The target is a DUF6968 domain-containing protein from Acetobacteraceae.

Target sequence: MIATRVYEVDGRPELRVAIEQPIMEENGNWFCGYEIQGPKTSIKGSFGGADALQALILAIYAIRLKLELSDEYLEGRLSLDGAKDHLDLPDPALHPHHPANVEHFRRHAPEA

Starting minibinder sequence: SEFEMEEILEILKELDPNDPESIELYAEIKDFVDNGEDLGDYDPYMVLGILFQLKEFKEKLNQ

All structures and binding changes described here are computed predictions, not measurements.

## Round 1: Positions 47 and 51

Does Val47→Ala/Leu51→Ile, in the binder's third helix, make it a weaker binder?

Result: Not weaker, just about equivalent in the prediction, so the starting design stays. Ala47 still packs against target Phe47, while Ile51 keeps target Leu65 and Lys66 but loses Ala62. The binder's Gly40 and Asp41 gain hydrogen bonds to a target strand as its second helix loses contacts, possibly an even trade.

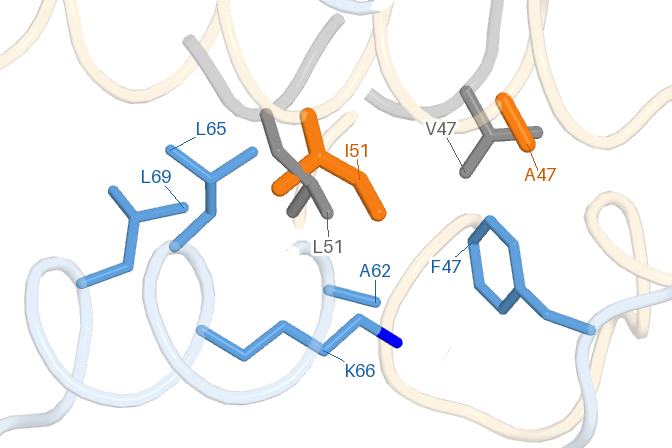
Val47→Ala/Leu51→Ile, with old side chains gray, new ones orange, and target residues, including Phe47, Leu65 and Lys66, blue. Only one of the repeated predictions is pictured each time, with dashes for its possible hydrogen bonds; the text goes by what most predictions agree on, which may be fewer bonds.

## Round 2: Position 54

How does Leu54→Glu, in the third helix, affect the bound state?

Result: The modelled bound state is greatly destabilised, and leucine stays. Leu54 rests against target Leu69, where a charged carboxylate would probably be a poor fit. The variant cannot be placed reliably on the target, so its contacts are unknown.

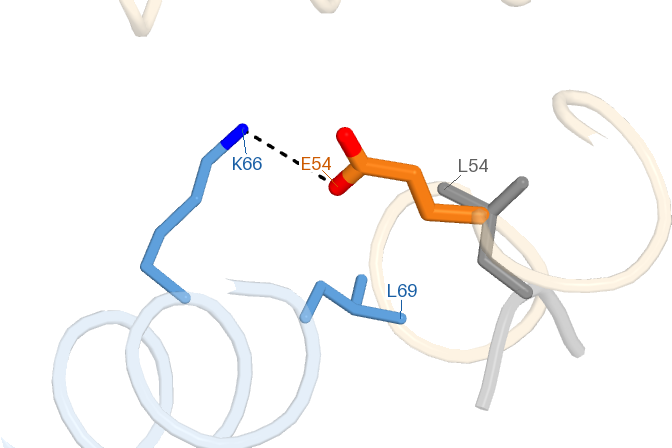
Leu54→Glu with target Lys66 and Leu69.

## Round 3: Positions 47 and 62

Does the third-helix variant Val47→Ala/Asn62→His hold the target more tightly?

Result: Yes, by the prediction, and it becomes the best design so far. His62 packs against target Leu74, which asparagine only grazes, and Ala47 keeps target Phe47. The binder shifts, making the same exchange of second-helix contacts for strand contacts as in round 1. Either His62 helps here or Ile51 masks a benefit there; the pairs cannot tell us which.

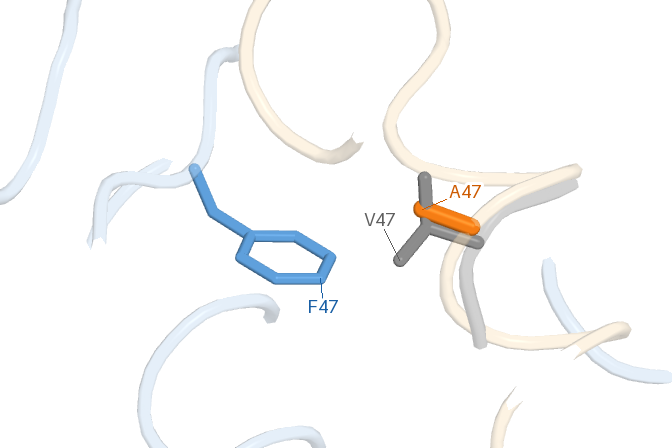
Val47→Ala with target Phe47.

## Round 4: Positions 51 and 52

Does Leu51→Ile/Phe52→Glu, midway along the third helix, favour or disfavour binding?

Result: It disfavours predicted binding and is dropped. Ile51 trades target Ala62 for Phe47, while Glu52 loses phenylalanine's contact with target Ala93 and only brushes Leu65. The binder moves, and its Gly40 and Asp41 lose their strand hydrogen bonds. A charge beside nonpolar surface may be costly, though neither replacement is tested alone.

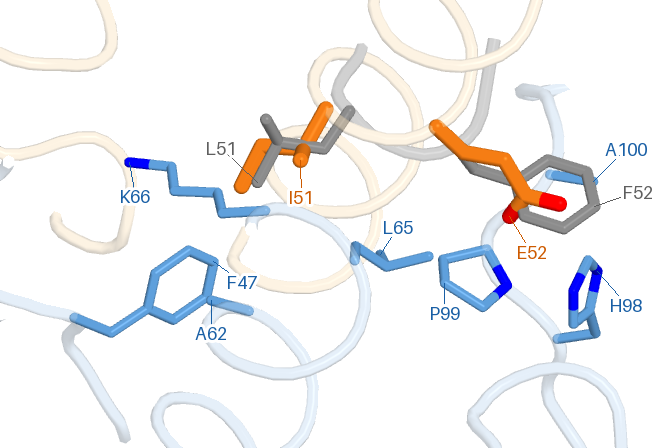
Leu51→Ile/Phe52→Glu with target Phe47, Ala62, Leu65 and Lys66.

## Round 5: Position 55

How does Lys55→Arg, in the third helix, fare against the best design so far?

Result: It fares better in the prediction and is carried forward. Arg55 keeps the salt bridge to target Glu68, adds one to Asp91, and packs against Leu65 instead of Leu69. Its broad charged tip can span both acids, which plausibly outweighs repulsion from nearby target Arg64. Binder Lys30 also gains a hydrogen bond to the backbone of target Leu69.

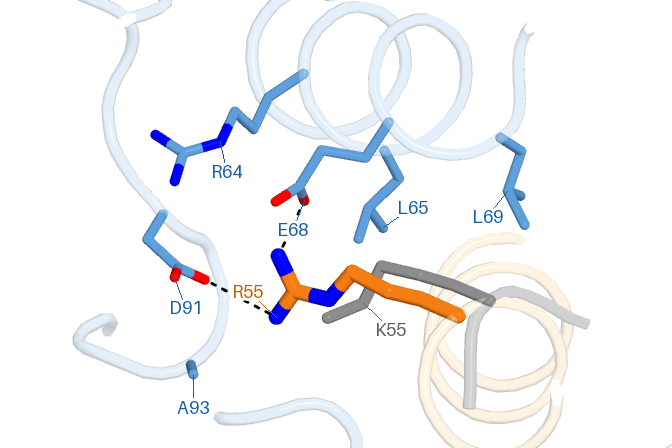
Lys55→Arg with target Arg64, Leu65, Glu68 and Asp91.

## Round 6: Position 52

Is Phe52→Ser harmful or helpful to the complex?

Result: Neither; it is computed to be roughly neutral, and Phe52 stays. Serine gives up the ring's packing against target Ala93 and makes only glancing contacts, while binder Leu48 picks up target Pro99. The ring appears dispensable, so its loss alone probably does not explain round 4.

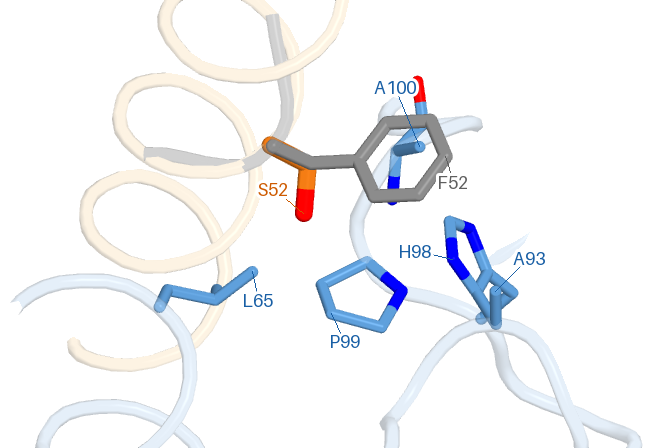
Phe52→Ser with target Leu65, Ala93, His98, Pro99 and Ala100.

## Round 7: Position 58

Does Lys58→Arg, late in the third helix, weaken binding?

Result: Yes, predicted binding is much weaker, and lysine stays. Arginine keeps the hydrogen bond to target Glu68's backbone and the packing against Leu74, but loses Leu69. Lysine's slimmer chain may fit these leucines better, although so modest a contact change does not fully explain so large a drop.

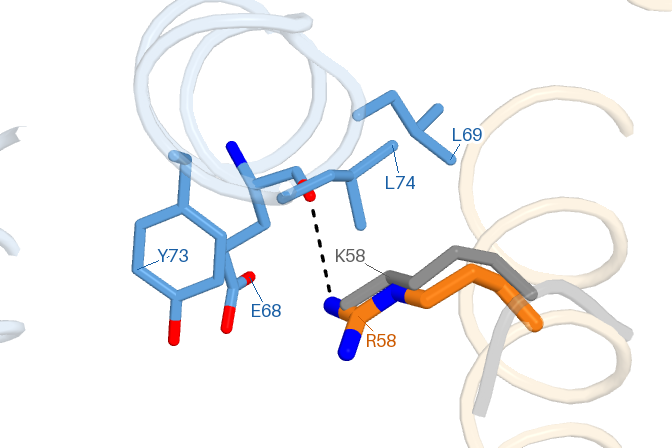
Lys58→Arg with target Glu68, Leu69, Tyr73 and Leu74.

## Round 8: Position 34

What does Asp34→Gln, in the second helix, do to the bound state?

Result: The modelled bound state is stabilised, and Gln34 is kept. Aspartate hardly reaches target Ile43, whereas glutamine packs against target Lys66 and hydrogen-bonds to its backbone. The gain may come from glutamine's longer reach and its amide, which can donate a hydrogen bond. Binder Asp41 also gains a backbone bond to target Ser46, and binder Lys58 a salt bridge to target Glu68.

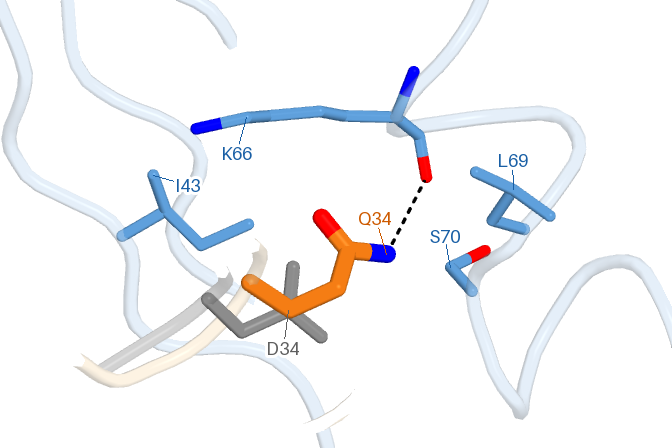
Asp34→Gln with target Ile43, Lys66, Leu69 and Ser70.

## Round 9: Positions 2 and 38

Does Glu2→Arg/Asp38→Arg, in the first helix and the loop before the third, tighten the binder's grip?

Result: Seemingly yes; the predicted grip tightens, and both replacements are kept. Glu2's salt bridge to target Arg106 disappears, as do Asp38's contacts with target Gly45 and Ser46, and neither arginine finds a lasting partner. However, the backbones of binder Val33 and Gln34 now bond to target Lys66, and binder Glu37 meets target Lys44. The benefit may be indirect, and neither replacement can be credited alone.

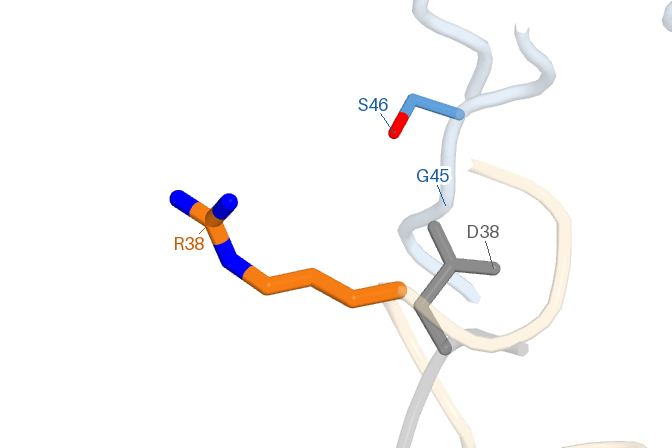
Asp38→Arg with target Gly45 and Ser46.

## Round 10: Position 34

Is binding favoured or disfavoured by Gln34→Phe?

Result: Predicted binding is strongly disfavoured, so Gln34 stays. The ring keeps target Ile43 and Lys66 and adds Leu69 and Ser70, but binder positions 33 and 34 lose their hydrogen bonds to Lys66. Extra packing seems a poor substitute for those bonds.

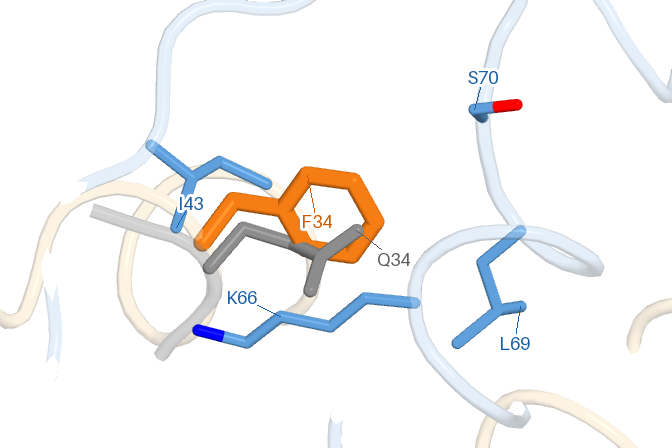
Gln34→Phe with target Ile43, Lys66, Leu69 and Ser70.

## Round 11: Position 48

How does Leu48→Trp, in the third helix, compare with the best design so far?

Result: It fares far worse in the prediction and is dropped. Leucine nestles among target Phe47, Leu58, Tyr61 and Ala62. Tryptophan touches these plus Leu65 and Pro92, but binder Glu37 and Asp41 lose contacts with the target's strands. The bulky ring probably overfills the site and disturbs the neighbouring loop.

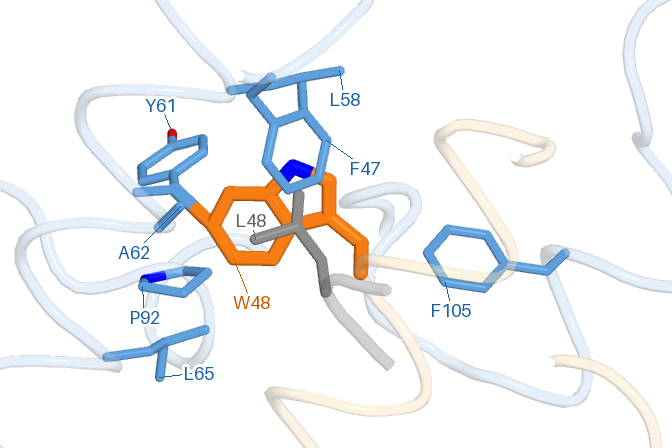
Leu48→Trp with target Phe47, Leu58, Tyr61, Ala62, Leu65 and Pro92.

## Round 12: Positions 36 and 51

Does Gly36→Tyr/Leu51→Met help or harm the complex?

Result: It harms the modelled complex, and neither replacement is kept. In the loop, Tyr36 only skims target Lys66, as glycine does. Met51 retains leucine's partners and adds target Phe47. These contacts do not explain the decline; lost glycine flexibility or the cost of ordering methionine might contribute.

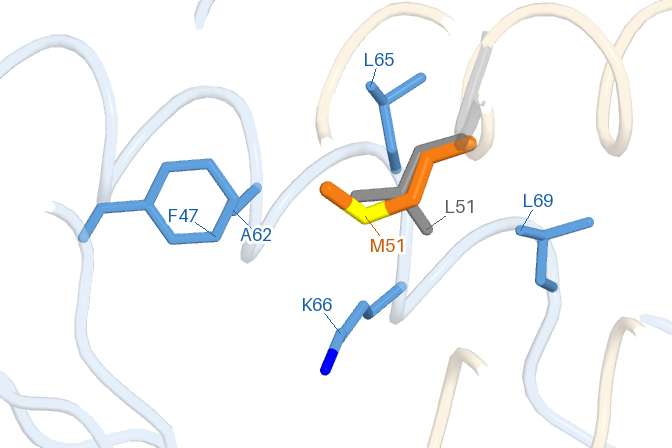
Leu51→Met with target Phe47, Ala62, Leu65 and Lys66.

## Round 13: Position 44

Does Pro44→Trp, early in the third helix, make a weaker binder?

Result: Yes, the prediction is a weaker binder, and proline stays. Tryptophan keeps target Phe47 and Gly48 but leaves Leu58 for Asn29, Gly49 and Ala50. Binder Gly40 loses its backbone bond to target Gly48, suggesting that compact proline lets the loop lie closer to the strand.

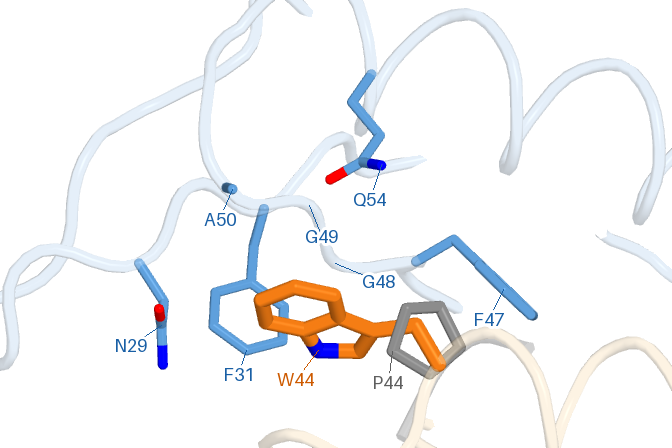
Pro44→Trp with target Asn29, Phe47, Gly48, Gly49 and Ala50.

## Round 14: Positions 6 and 51

What is the impact of Glu6→Asp/Leu51→Asn on the bound state?

Result: The computed bound state is destabilised, and the pair is dropped. Either acid at position 6, in the first helix, scarcely meets target Arg106. Asn51 hydrogen-bonds to target Lys66 but loses Ala62, and binder Leu48 slips off target Leu58. A polar amide in a hydrophobic site is the likelier cause, though it is not isolated.

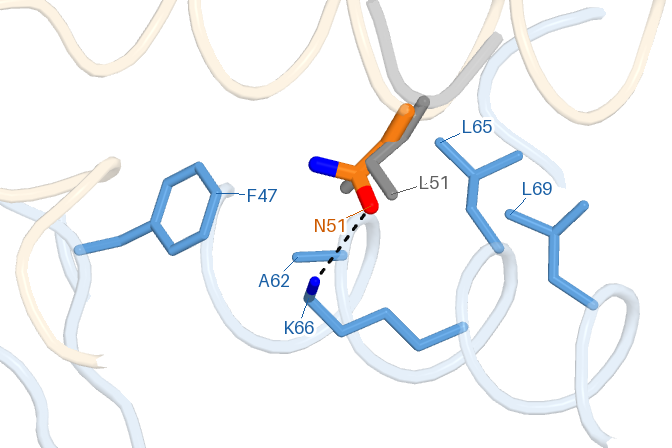
Leu51→Asn with target Ala62, Leu65 and Lys66.

## Round 15: Position 13

Does the first-helix variant Lys13→Asp hold on more tightly?

Result: Seemingly not; its predicted grip loosens, and lysine stays. Lys13 has no lasting target contact, and aspartate only grazes target Arg107. A few contacts change elsewhere, but they offer no clear explanation.

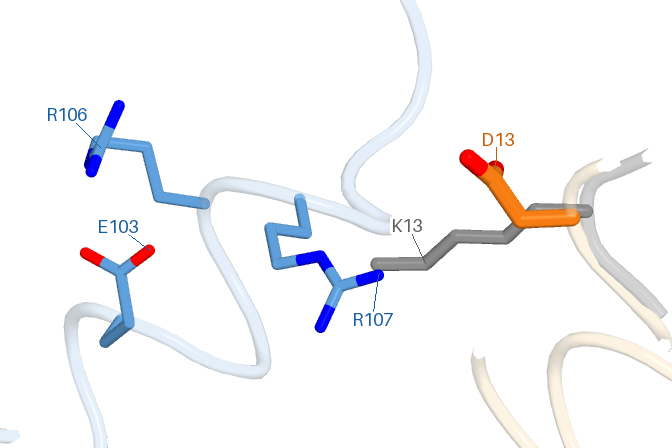
Lys13→Asp with target Glu103, Arg106 and Arg107.

## Round 16: Positions 34 and 51

Does Gln34→Lys/Leu51→Tyr work for or against binding?

Result: It works strongly against predicted binding and is dropped. Lys34 keeps its own backbone bond to target Lys66 but loses glutamine's other contacts, while Tyr51 loses target Ala62. Binder Lys30, Val33 and Gly40 also lose hydrogen bonds. Repulsion from target Lys66, crowding by tyrosine, or both could be responsible.

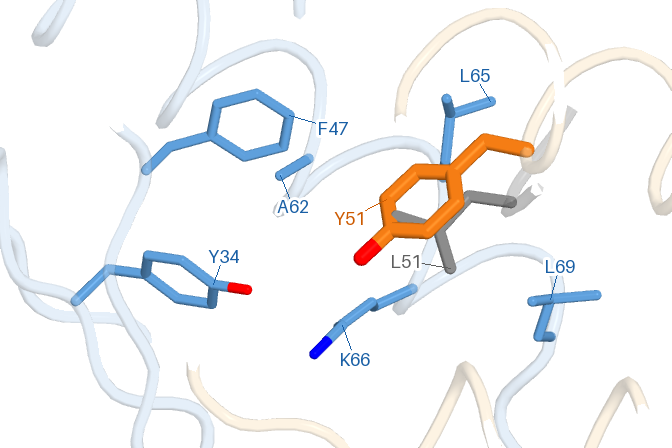
Leu51→Tyr with target Phe47, Ala62, Leu65 and Lys66.

## Round 17: Position 9

How does Leu9→Ala, in the first helix, fare beside the best design so far?

Result: It fares about equally in the prediction, and Leu9 stays. Neither side chain consistently touches the target, so trimming it presumably costs the interface little.

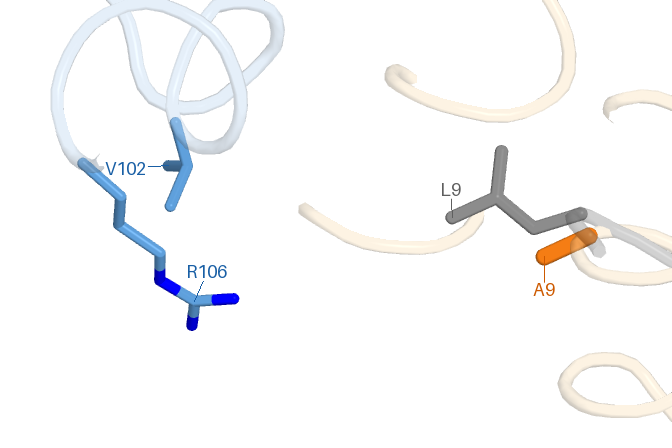
Leu9→Ala with target Val102 and Arg106.

## Round 18: Positions 9 and 10

Is Leu9→Tyr/Glu10→Asp helpful or harmful to the complex?

Result: Neither; the computed effect is roughly neutral, and the pair is not kept. Where the original residues make no lasting contact, Tyr9 packs against target Val102 and Arg106, and Asp10 forms a salt bridge with that arginine. Such peripheral contacts may barely repay the cost of displacing water and fixing side chains.

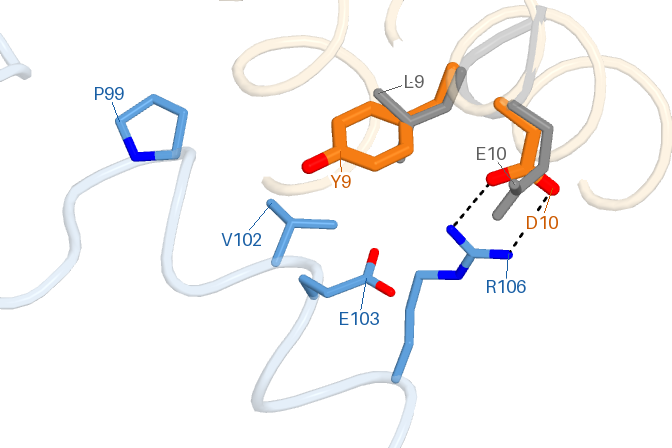
Leu9→Tyr/Glu10→Asp with target Pro99, Val102, Glu103 and Arg106.

## Round 19: Position 45

Is binding weaker with Tyr45→Phe, in the third helix?

Result: Not weaker, just about equivalent as modelled, so Tyr45 stays. Phenylalanine preserves the packing against target Leu58 and Pro99 but lacks the hydroxyl that bonds to target Gln54. That hydrogen bond appears to add little.

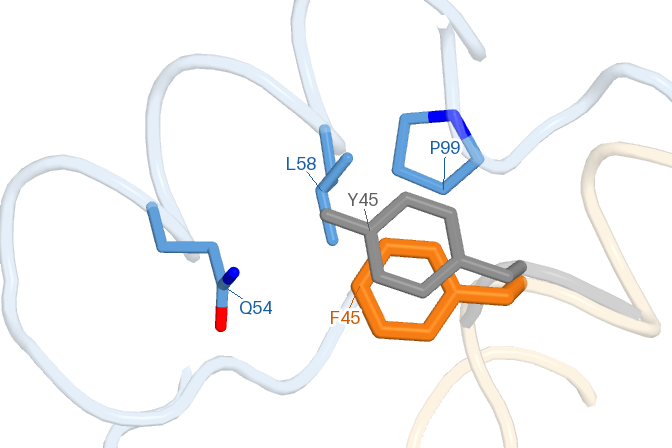
Tyr45→Phe with target Gln54, Leu58 and Pro99.

## The best design overall

The design from round 9 is the best, and its predicted binding is far better than that of the start. It carries Glu2→Arg/Asp34→Gln/Asp38→Arg/Val47→Ala/Lys55→Arg/Asn62→His, and its interface is modelled with confidence.

Final sequence: SRFEMEEILEILKELDPNDPESIELYAEIKDFVQNGERLGDYDPYMALGILFQLREFKEKLHQ

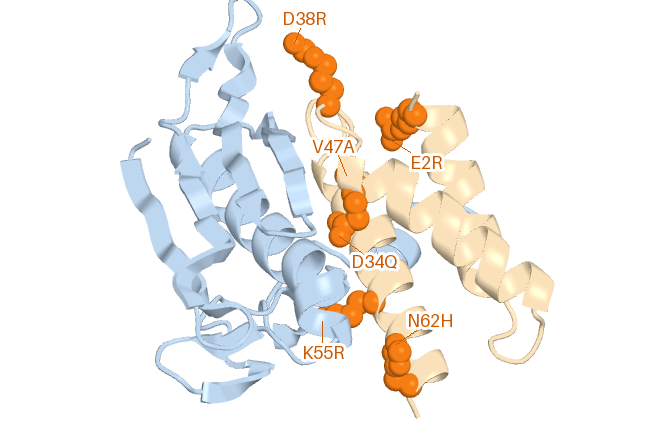
The final complex, with the target pale blue, the binder pale orange, and side chains that differ from the start as orange spheres.

## What this target wants from a binder

The predictions favour a third helix that lays closely fitting nonpolar side chains along the target surface from Phe47 and Leu58 to Leu69. They prefer compact proline at binder position 44 and leucine at 48 and 54. Leucine also suits 51, although its alternatives appear only in pairs. Alanine suffices at 47, while 45 tolerates phenylalanine and 52 serine.

Around this core, the predictions favour specific polar side chains: glutamine at 34 to bond with target Lys66's backbone, arginine at 55 to bridge target Glu68 and Asp91, and lysine at 58 to lie against target Leu69 and Leu74. The binder's loop, through Glu37, Gly40 and Asp41, adds hydrogen bonds to target Ser46 and Gly48, and several poorer variants lose some of them.

The predictions argue against tryptophan at 44 or 48, glutamate at 54, phenylalanine at 34, arginine at 58 and, for unclear reasons, aspartate at 13. Added first-helix contacts near target Arg106 bring no clear computed gain, and a larger side chain that touches more of the target tends to fare worse when existing hydrogen bonds are lost to it.